# Nanobody mutations at the surface of a bacterial acyltransferase

The target was an acyltransferase from Pseudomonadota, possibly a single domain of the full protein. The site consisted of short strands and adjoining loops, offering exposed backbone, nonpolar patches and several acidic side chains.

Target sequence: MIYDDEEYTARAVDVQPWIERSQAVIDEQEKIHNILRKRSGAKIGANCFIAKTACVYAREFSIGDNSWIAHGAIIRESVKIGQSSSINAYCHIAGNVSIGSYVMIASMVSIYGFNHGHERIDVPMRLQPITAKGVIIEDDVWIGANAVILDGCRIGAHSIVSAGAIVTKSFPSYSVIGGNPARIIKTRTGE

The binder was a 124-residue nanobody (VHH) that began as: QVQLQESGGGLVQAGGSLRLSCAASGRTDILLRVGWFRQAPGKEREFVAAVLWGGDSTYYADSVKGRFTISRDNAKNTVFLQMNSLKPEDTAVYYCAGLTGPFNYDRDDSYDYWGKGTQVTVSS

This is the structural model for those sequences.
């Protein structure tokens, strides 16, 4: 079915949150923001966009001014996002996660701020407790598409996580990291 | 749970410099950012500068960019604001503030912990 102009524009912003928003989209966003504030006590800054096709089921949720969450993203448990940050389509962000300001998270990134317990070999892992060391993505980090960030990682400010990277440990500021498991490819500070 | 104490204010002539300090004590492990705000008489409190608690990310209001530098001494849990090329319009009470989450670093209503302030007076 071909959308009319108003429906097409409403659909387009879900996958392209940076484009101009019609008044209908602005009104819809206020409803979405109010639902999140009421249901979960969420803190939502000015001029944010949260696609109605995203699933935000966090016990704790905050998102600073001018940030956006695109189509199909799943946000669960405890996720706090700074200002001017972007979460692109189909990201899955769950557990104890802190995302700073000016962070760009490309499509299909997974961030898991939790882990299943597995120290007992005599108990099924499903029955062992969940731990949550958390994940911290500092300011001005760019995370490439399809990257995975595991529990206990801090990605230092001004770093680049290459597409497809599997991040299993922390990295200092100004790192360019990639691979599986991810390691430093170079630093940005060689100016 | 976090206490912030400013120092280093005073009277200075235009073109001069001052260095403000903000000493943090208590549960400083919960801080993610420290910011400086200022309030001139009869005006609203305004953002000056902010630093990530690790010190690797800094932000400045346009009115102070290039003149002010924010930094942190990790060993002493102290944040500094070096203010150079001071102008009479920089006259204000300067406040140190602490933020525990990655929220809006430039809004005073985002900050959870506040110092008592230190006066800076720039004479012409």

All structures were predicted, and each verdict on binding was computed from them rather than measured. Residues are numbered sequentially along each chain, not by an antibody scheme. Each round mutated the template, meaning the best design so far, in one of its binding loops, CDR1, CDR2 or CDR3.

## Round 1: R33Y

In CDR1 of the starting design, R33 formed a salt bridge with the target's D139. With tyrosine in its place, the design ranked far lower and could not be placed confidently on the target. A neutral ring cannot pair charges with a carboxylate, so the missing salt bridge was the likely cause.

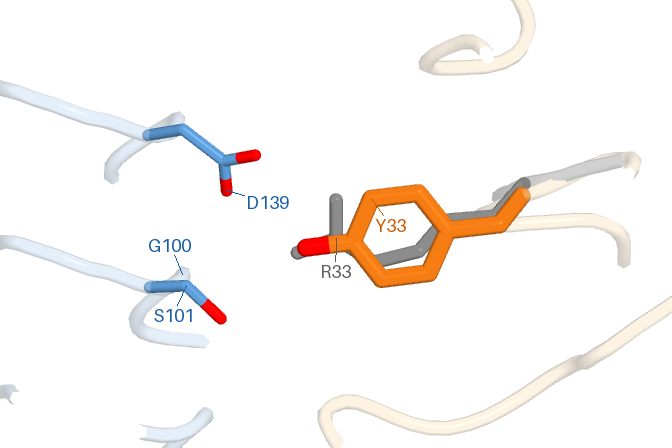
R33Y overlaid on the template's pose near target G100, S101 and D139, with the old side chain gray, the new one orange and target residues blue. Each close-up shows one of several predicted models, with close polar atoms joined by dashes; some don't hold up in repeat predictions, and the text doesn't count them.

## Round 2: D106I

The binder's D106, in CDR3, hydrogen-bonded to target Q83 and was changed to isoleucine. Predicted affinity decreased sharply. No reliable binding mode emerged, and a branched hydrocarbon may have been a poor substitute for a charged group in this polar setting.

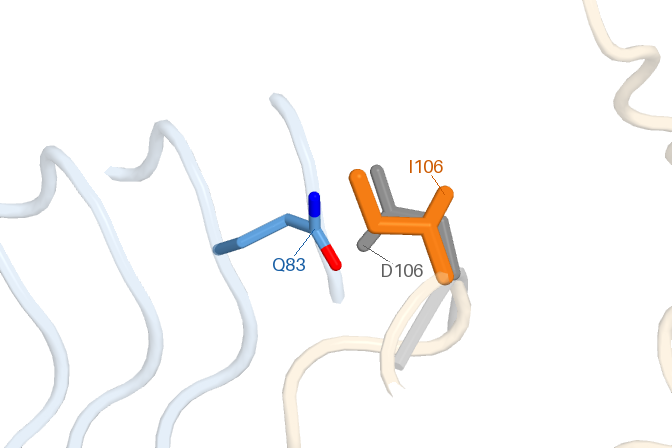
D106I laid onto the template's pose beside target Q83.

## Round 3: N104Q

N104 in CDR3 lay against target G64 and D65, hydrogen-bonding to both the backbone and side chain of D65. Lengthening it to glutamine gave what was expected to be a much weaker binder. Its placement was uncertain. Since the amide was retained, the extra methylene probably pushed it out of register with its partners.

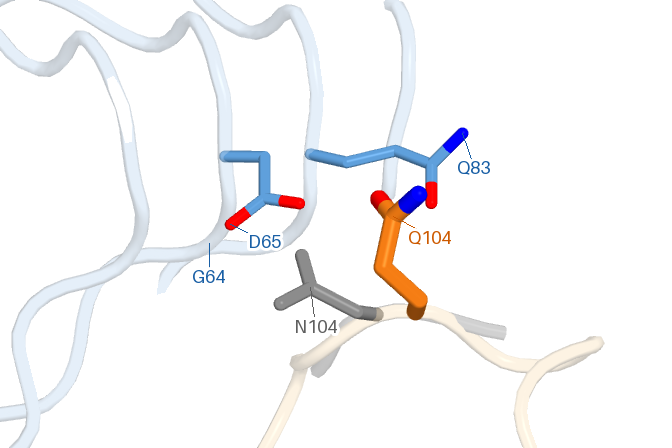
N104Q with target G64, D65 and Q83.

## Round 4: D106S

Serine was next tried in place of the binder's D106, the hydrogen-bond partner of target Q83. The variant ranked far below the template and yielded no trustworthy complex. A small polar group evidently did not suffice, suggesting that aspartate's charge or its influence on loop shape mattered.

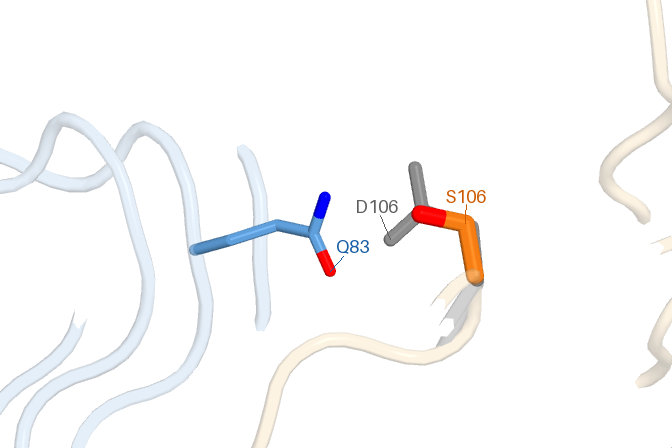
D106S superimposed on the template's pose, with target Q83.

## Round 5: F103N

F103 in CDR3, which rested on target S62, became asparagine. Predicted affinity fell steeply. The asparagine only grazed target I81, G82, Q83 and S101, while the binder's Y105 lost its packing on S101 and D106 its hydrogen bond to Q83. The bulky ring may have helped seat the surrounding loop.

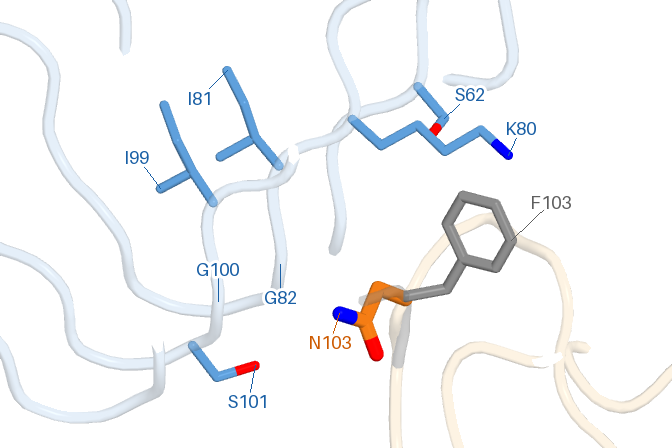
F103N among target S62, K80, I81, G82 and S101.

## Round 6: Y59R

Y59 in CDR2 leaned on target Y102 and hydrogen-bonded to D139. Exchanging it for arginine left the design ranked much lower, without a dependable docking position. Although arginine might seem suited to D139, the binder's R33 already paired with that residue, and another cation may have crowded it while packing poorly against Y102.

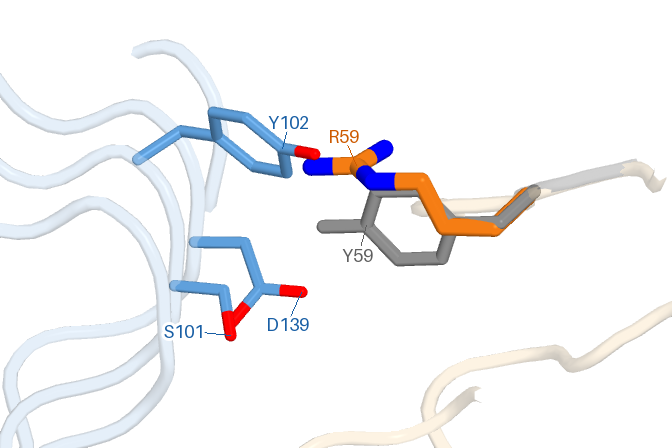
Y59R laid onto the template's pose near target S101, Y102 and D139.

## Round 7: R33N

The binder's R33, salt-bridged to target D139, was this time replaced by asparagine. The result was expected to be a far weaker binder, and its orientation on the target was unresolved. With both a large and a small neutral residue faring badly, the position appeared to need arginine's positive charge and reach.

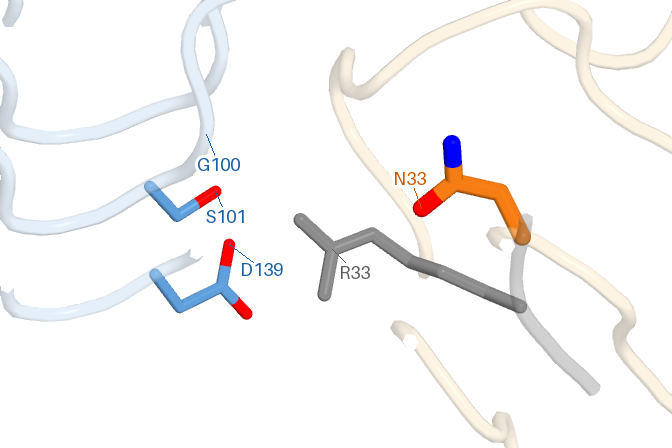
R33N with target G100, S101 and D139.

## Round 8: L52R

L52 in CDR2 sat against target E138 and was mutated to arginine. A large decrease in predicted affinity followed. No convincing complex was available to explain it, but leucine may have filled a space too tight for arginine, despite the opposite charge nearby.

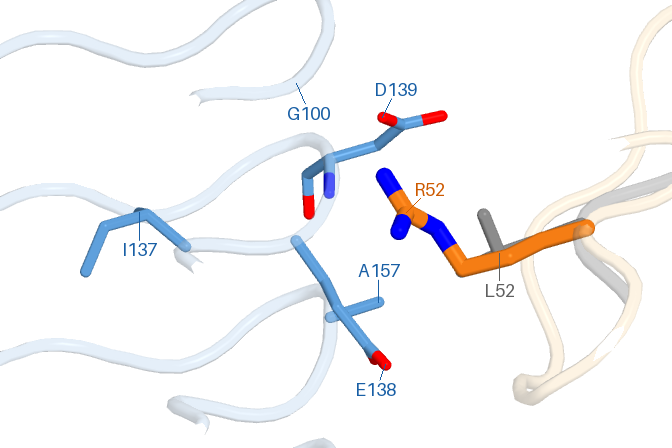
L52R overlaid on the template's pose near target E138, D139 and A157.

## Round 9: P102N

P102 in CDR3 contacted target K80, I81 and I99 and shared a backbone hydrogen bond with G82. With asparagine there, the design ranked higher and became the template.

N102 kept the packing, and its backbone bonded to target S62 instead of G82. Its side chain hydrogen-bonded to target S98 and the backbone of I99. Elsewhere, the binder's F103 gained a backbone-to-backbone bond with target Q83, while D56 and D106 lost their hydrogen bonds to target S173 and Q83, respectively. The gain plausibly came from a compact amide satisfying polar groups along the strand, together with release of proline's backbone constraint.

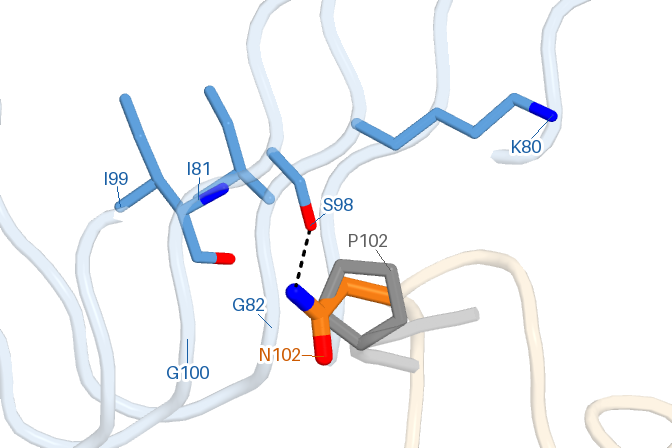
P102N beside target K80, I81, G82, S98 and I99.

## Round 10: Y105R

Y105 in CDR3 nestled against target Q83, S101 and Y102, with hydrogen bonds from its backbone to Q83 and its hydroxyl to Y102. Substituting arginine greatly decreased predicted affinity relative to the new template. The binding mode became uncertain, perhaps because a flexible, charged chain could not reproduce the ring's flat packing surface.

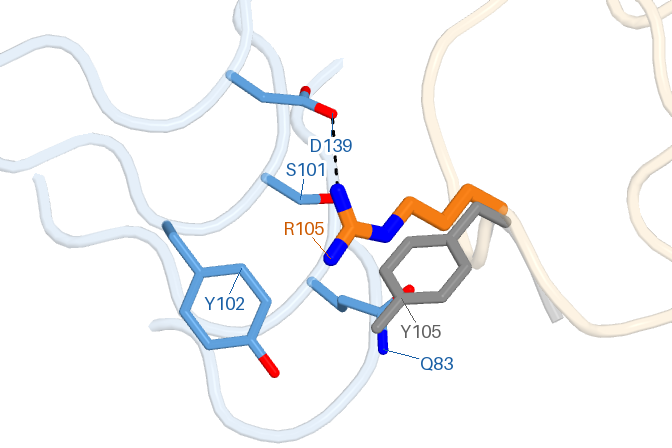
Y105R with target Q83, S101, Y102 and D139.

## Round 11: Y105F

Phenylalanine at the same position removed just the hydroxyl through which the binder's Y105 bonded to target Y102. This variant was expected to be a stronger binder, and the template now carried both P102N and Y105F.

F105 preserved the packing and the backbone bond to target Q83. In CDR2, D56 gained packing and a hydrogen bond with target S173, and S57 traded a hydrogen bond to target H158 for one to D139. The hydroxyl was apparently dispensable, and its removal may have let the nanobody settle more favorably.

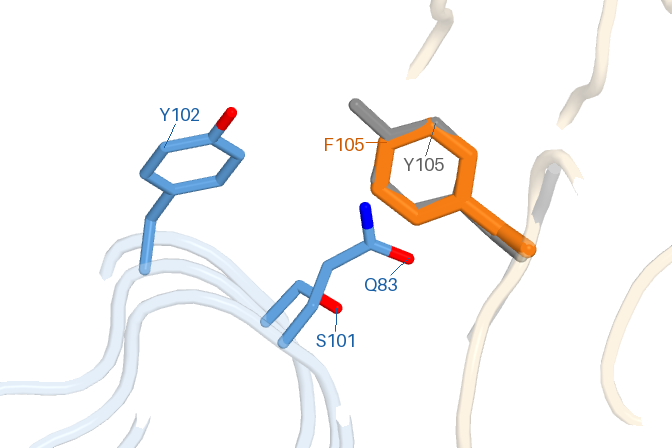
Y105F against target Q83, S101 and Y102.

## Round 12: F103A

The binder's F103 by now lay across target K43, I44, G45, I63 and G64, with its backbone bonded to Q83. Trimming it to alanine sent the design far down the ranking. A103 made only glancing contact with target Q83 and S101. The binder also lost N102's backbone bond to target S62, along with S57's hydrogen bond and Y59's packing at D139. As with asparagine, the losses spread, suggesting that the ring anchored more than its own patch.

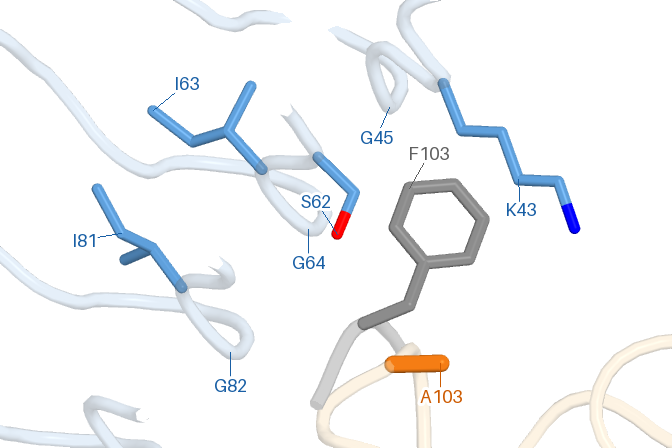
F103A among target K43, G45, S62, I63 and G64.

## Round 13: N102H

The binder's N102 touched target K80, I81 and I99 and hydrogen-bonded to S62, S98 and I99. On mutation to histidine, predicted affinity dropped substantially. H102 retained the bonds to S62 and S98 and packed against I81, S98, I99 and G100, but lacked the K80 contact and the bond to the I99 backbone. The larger ring probably fitted less exactly, though these modest changes did not fully explain so large a drop.

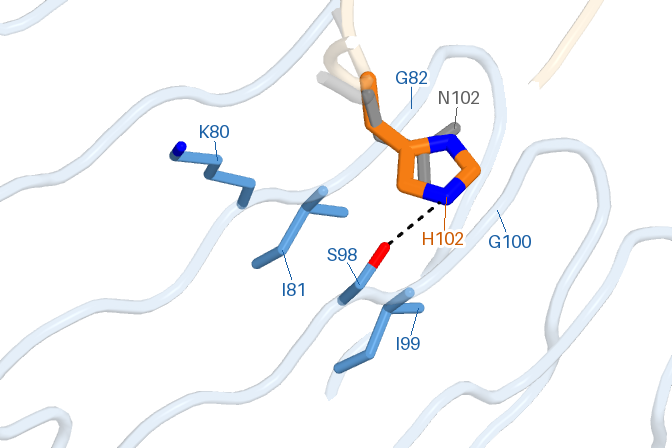
N102H with target K80, I81, S98, I99 and G100.

## Round 14: F105N

Asparagine replaced the binder's F105, whose ring covered target Q83, S101 and Y102. The design was expected to be a much weaker binder and had no well-defined position on the target. Taken with the arginine result, this pointed to aromatic packing as the position's main contribution.

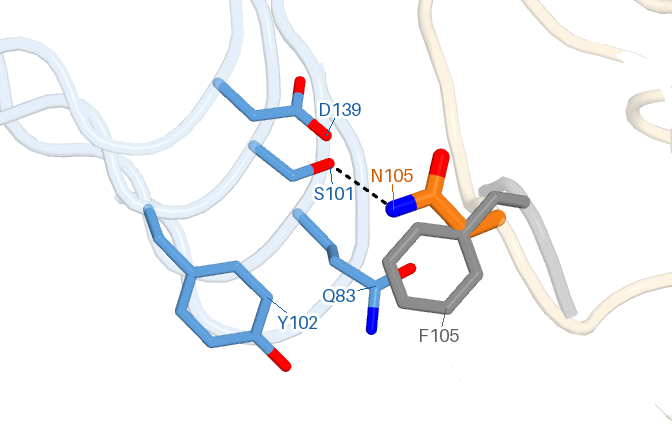
F105N near target Q83, S101, Y102 and D139.

## Round 15: N102E

The binder's N102, whose amide bonded to target S98 and the I99 backbone, was changed to glutamate. It ranked far below the template, and no credible arrangement of the complex was found. Glutamate is longer and its side chain cannot donate hydrogen bonds, so it may have forced an unsatisfied charge against the strand.

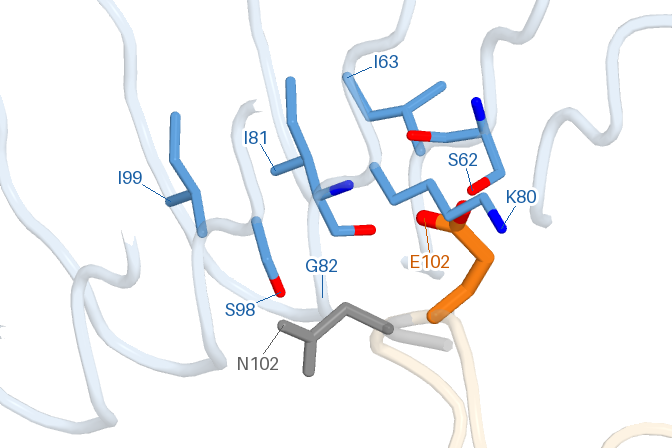
N102E superimposed on the template's pose near target S62, K80, I81, S98 and I99.

## Round 16: Y59M

The binder's Y59, packed against target Y102 and D139 and hydrogen-bonded to the latter, became methionine. Predicted affinity was essentially unchanged, and the template kept tyrosine. M59 maintained the packing without the hydrogen bond, implying that uncharged bulk mattered more here than the hydroxyl.

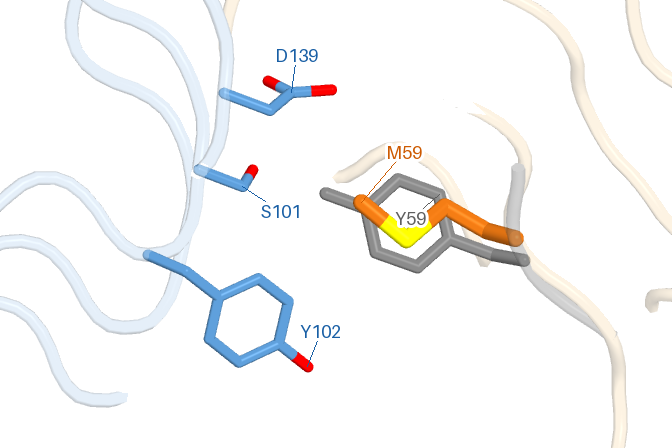
Y59M beside target S101, Y102 and D139.

## Round 17: D106N

In the template, the binder's D106 sat close to the like-charged target D65. Asparagine kept its shape while removing the charge. The variant ranked lower and was not adopted. N106 only brushed target Q83, and the binder's D56 lost its backbone bond to target H158 and its packing on S173. The local contacts did not explain why relieving an apparent repulsion hurt, but all the substitutions tried here removed a carboxylate that may have supported the loop's conformation.

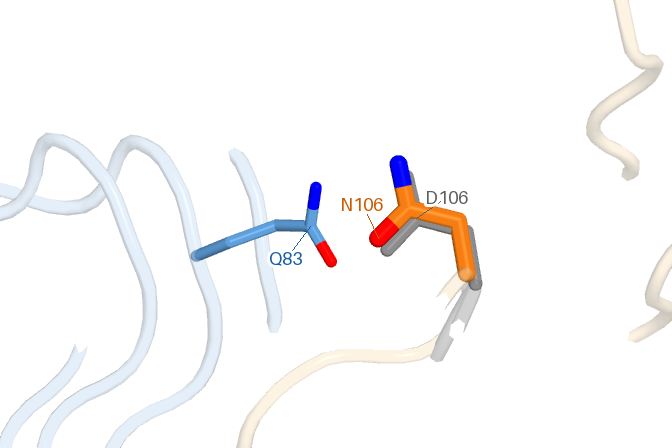
D106N next to target Q83.

## The design with P102N and Y105F

The best design overall carried P102N and Y105F. It was expected to be a stronger binder than the starting nanobody, and its interface was predicted with confidence.

Final sequence: QVQLQESGGGLVQAGGSLRLSCAASGRTDILLRVGWFRQAPGKEREFVAAVLWGGDSTYYADSVKGRFTISRDNAKNTVFLQMNSLKPEDTAVYYCAGLTGNFNFDRDDSYDYWGKGTQVTVSS

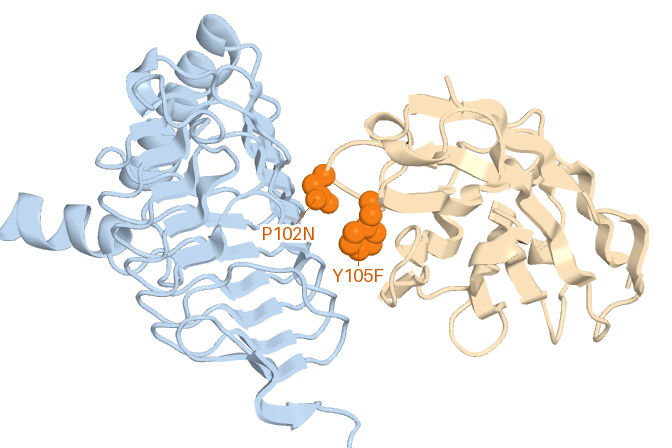
The whole final complex, with the target pale blue, the binder pale orange and the side chains from P102N and Y105F as orange spheres.

## What the predictions favored

CDR3 carried much of the modelled interface. The predictions favored asparagine at binder position 102, bonding to target S98 and the I99 backbone, and at 104, bonding to target D65. They favored phenylalanine at 103, over the target patch around G45 and I63, and at 105, against target Q83, S101 and Y102. Aspartate was preferred at 106 despite its proximity to target D65. The binder's R107 formed a salt bridge with D65 but was never varied.

Around the target's acidic E138 and D139, the preferred binder residues were arginine at 33, leucine at 52 and a sizeable uncharged side chain, tyrosine or methionine, at 59. The binder's D56 and S57 added polar contacts whose importance went untested.

The predictions argued against removing the charges at 33 and 106, replacing the rings at 103 and 105 with small residues, or enlarging the asparagines at 102 and 104. They also disfavored arginine at 52, 59 and 105, where close packing appeared to count for more than extra positive charge, even on this acidic site.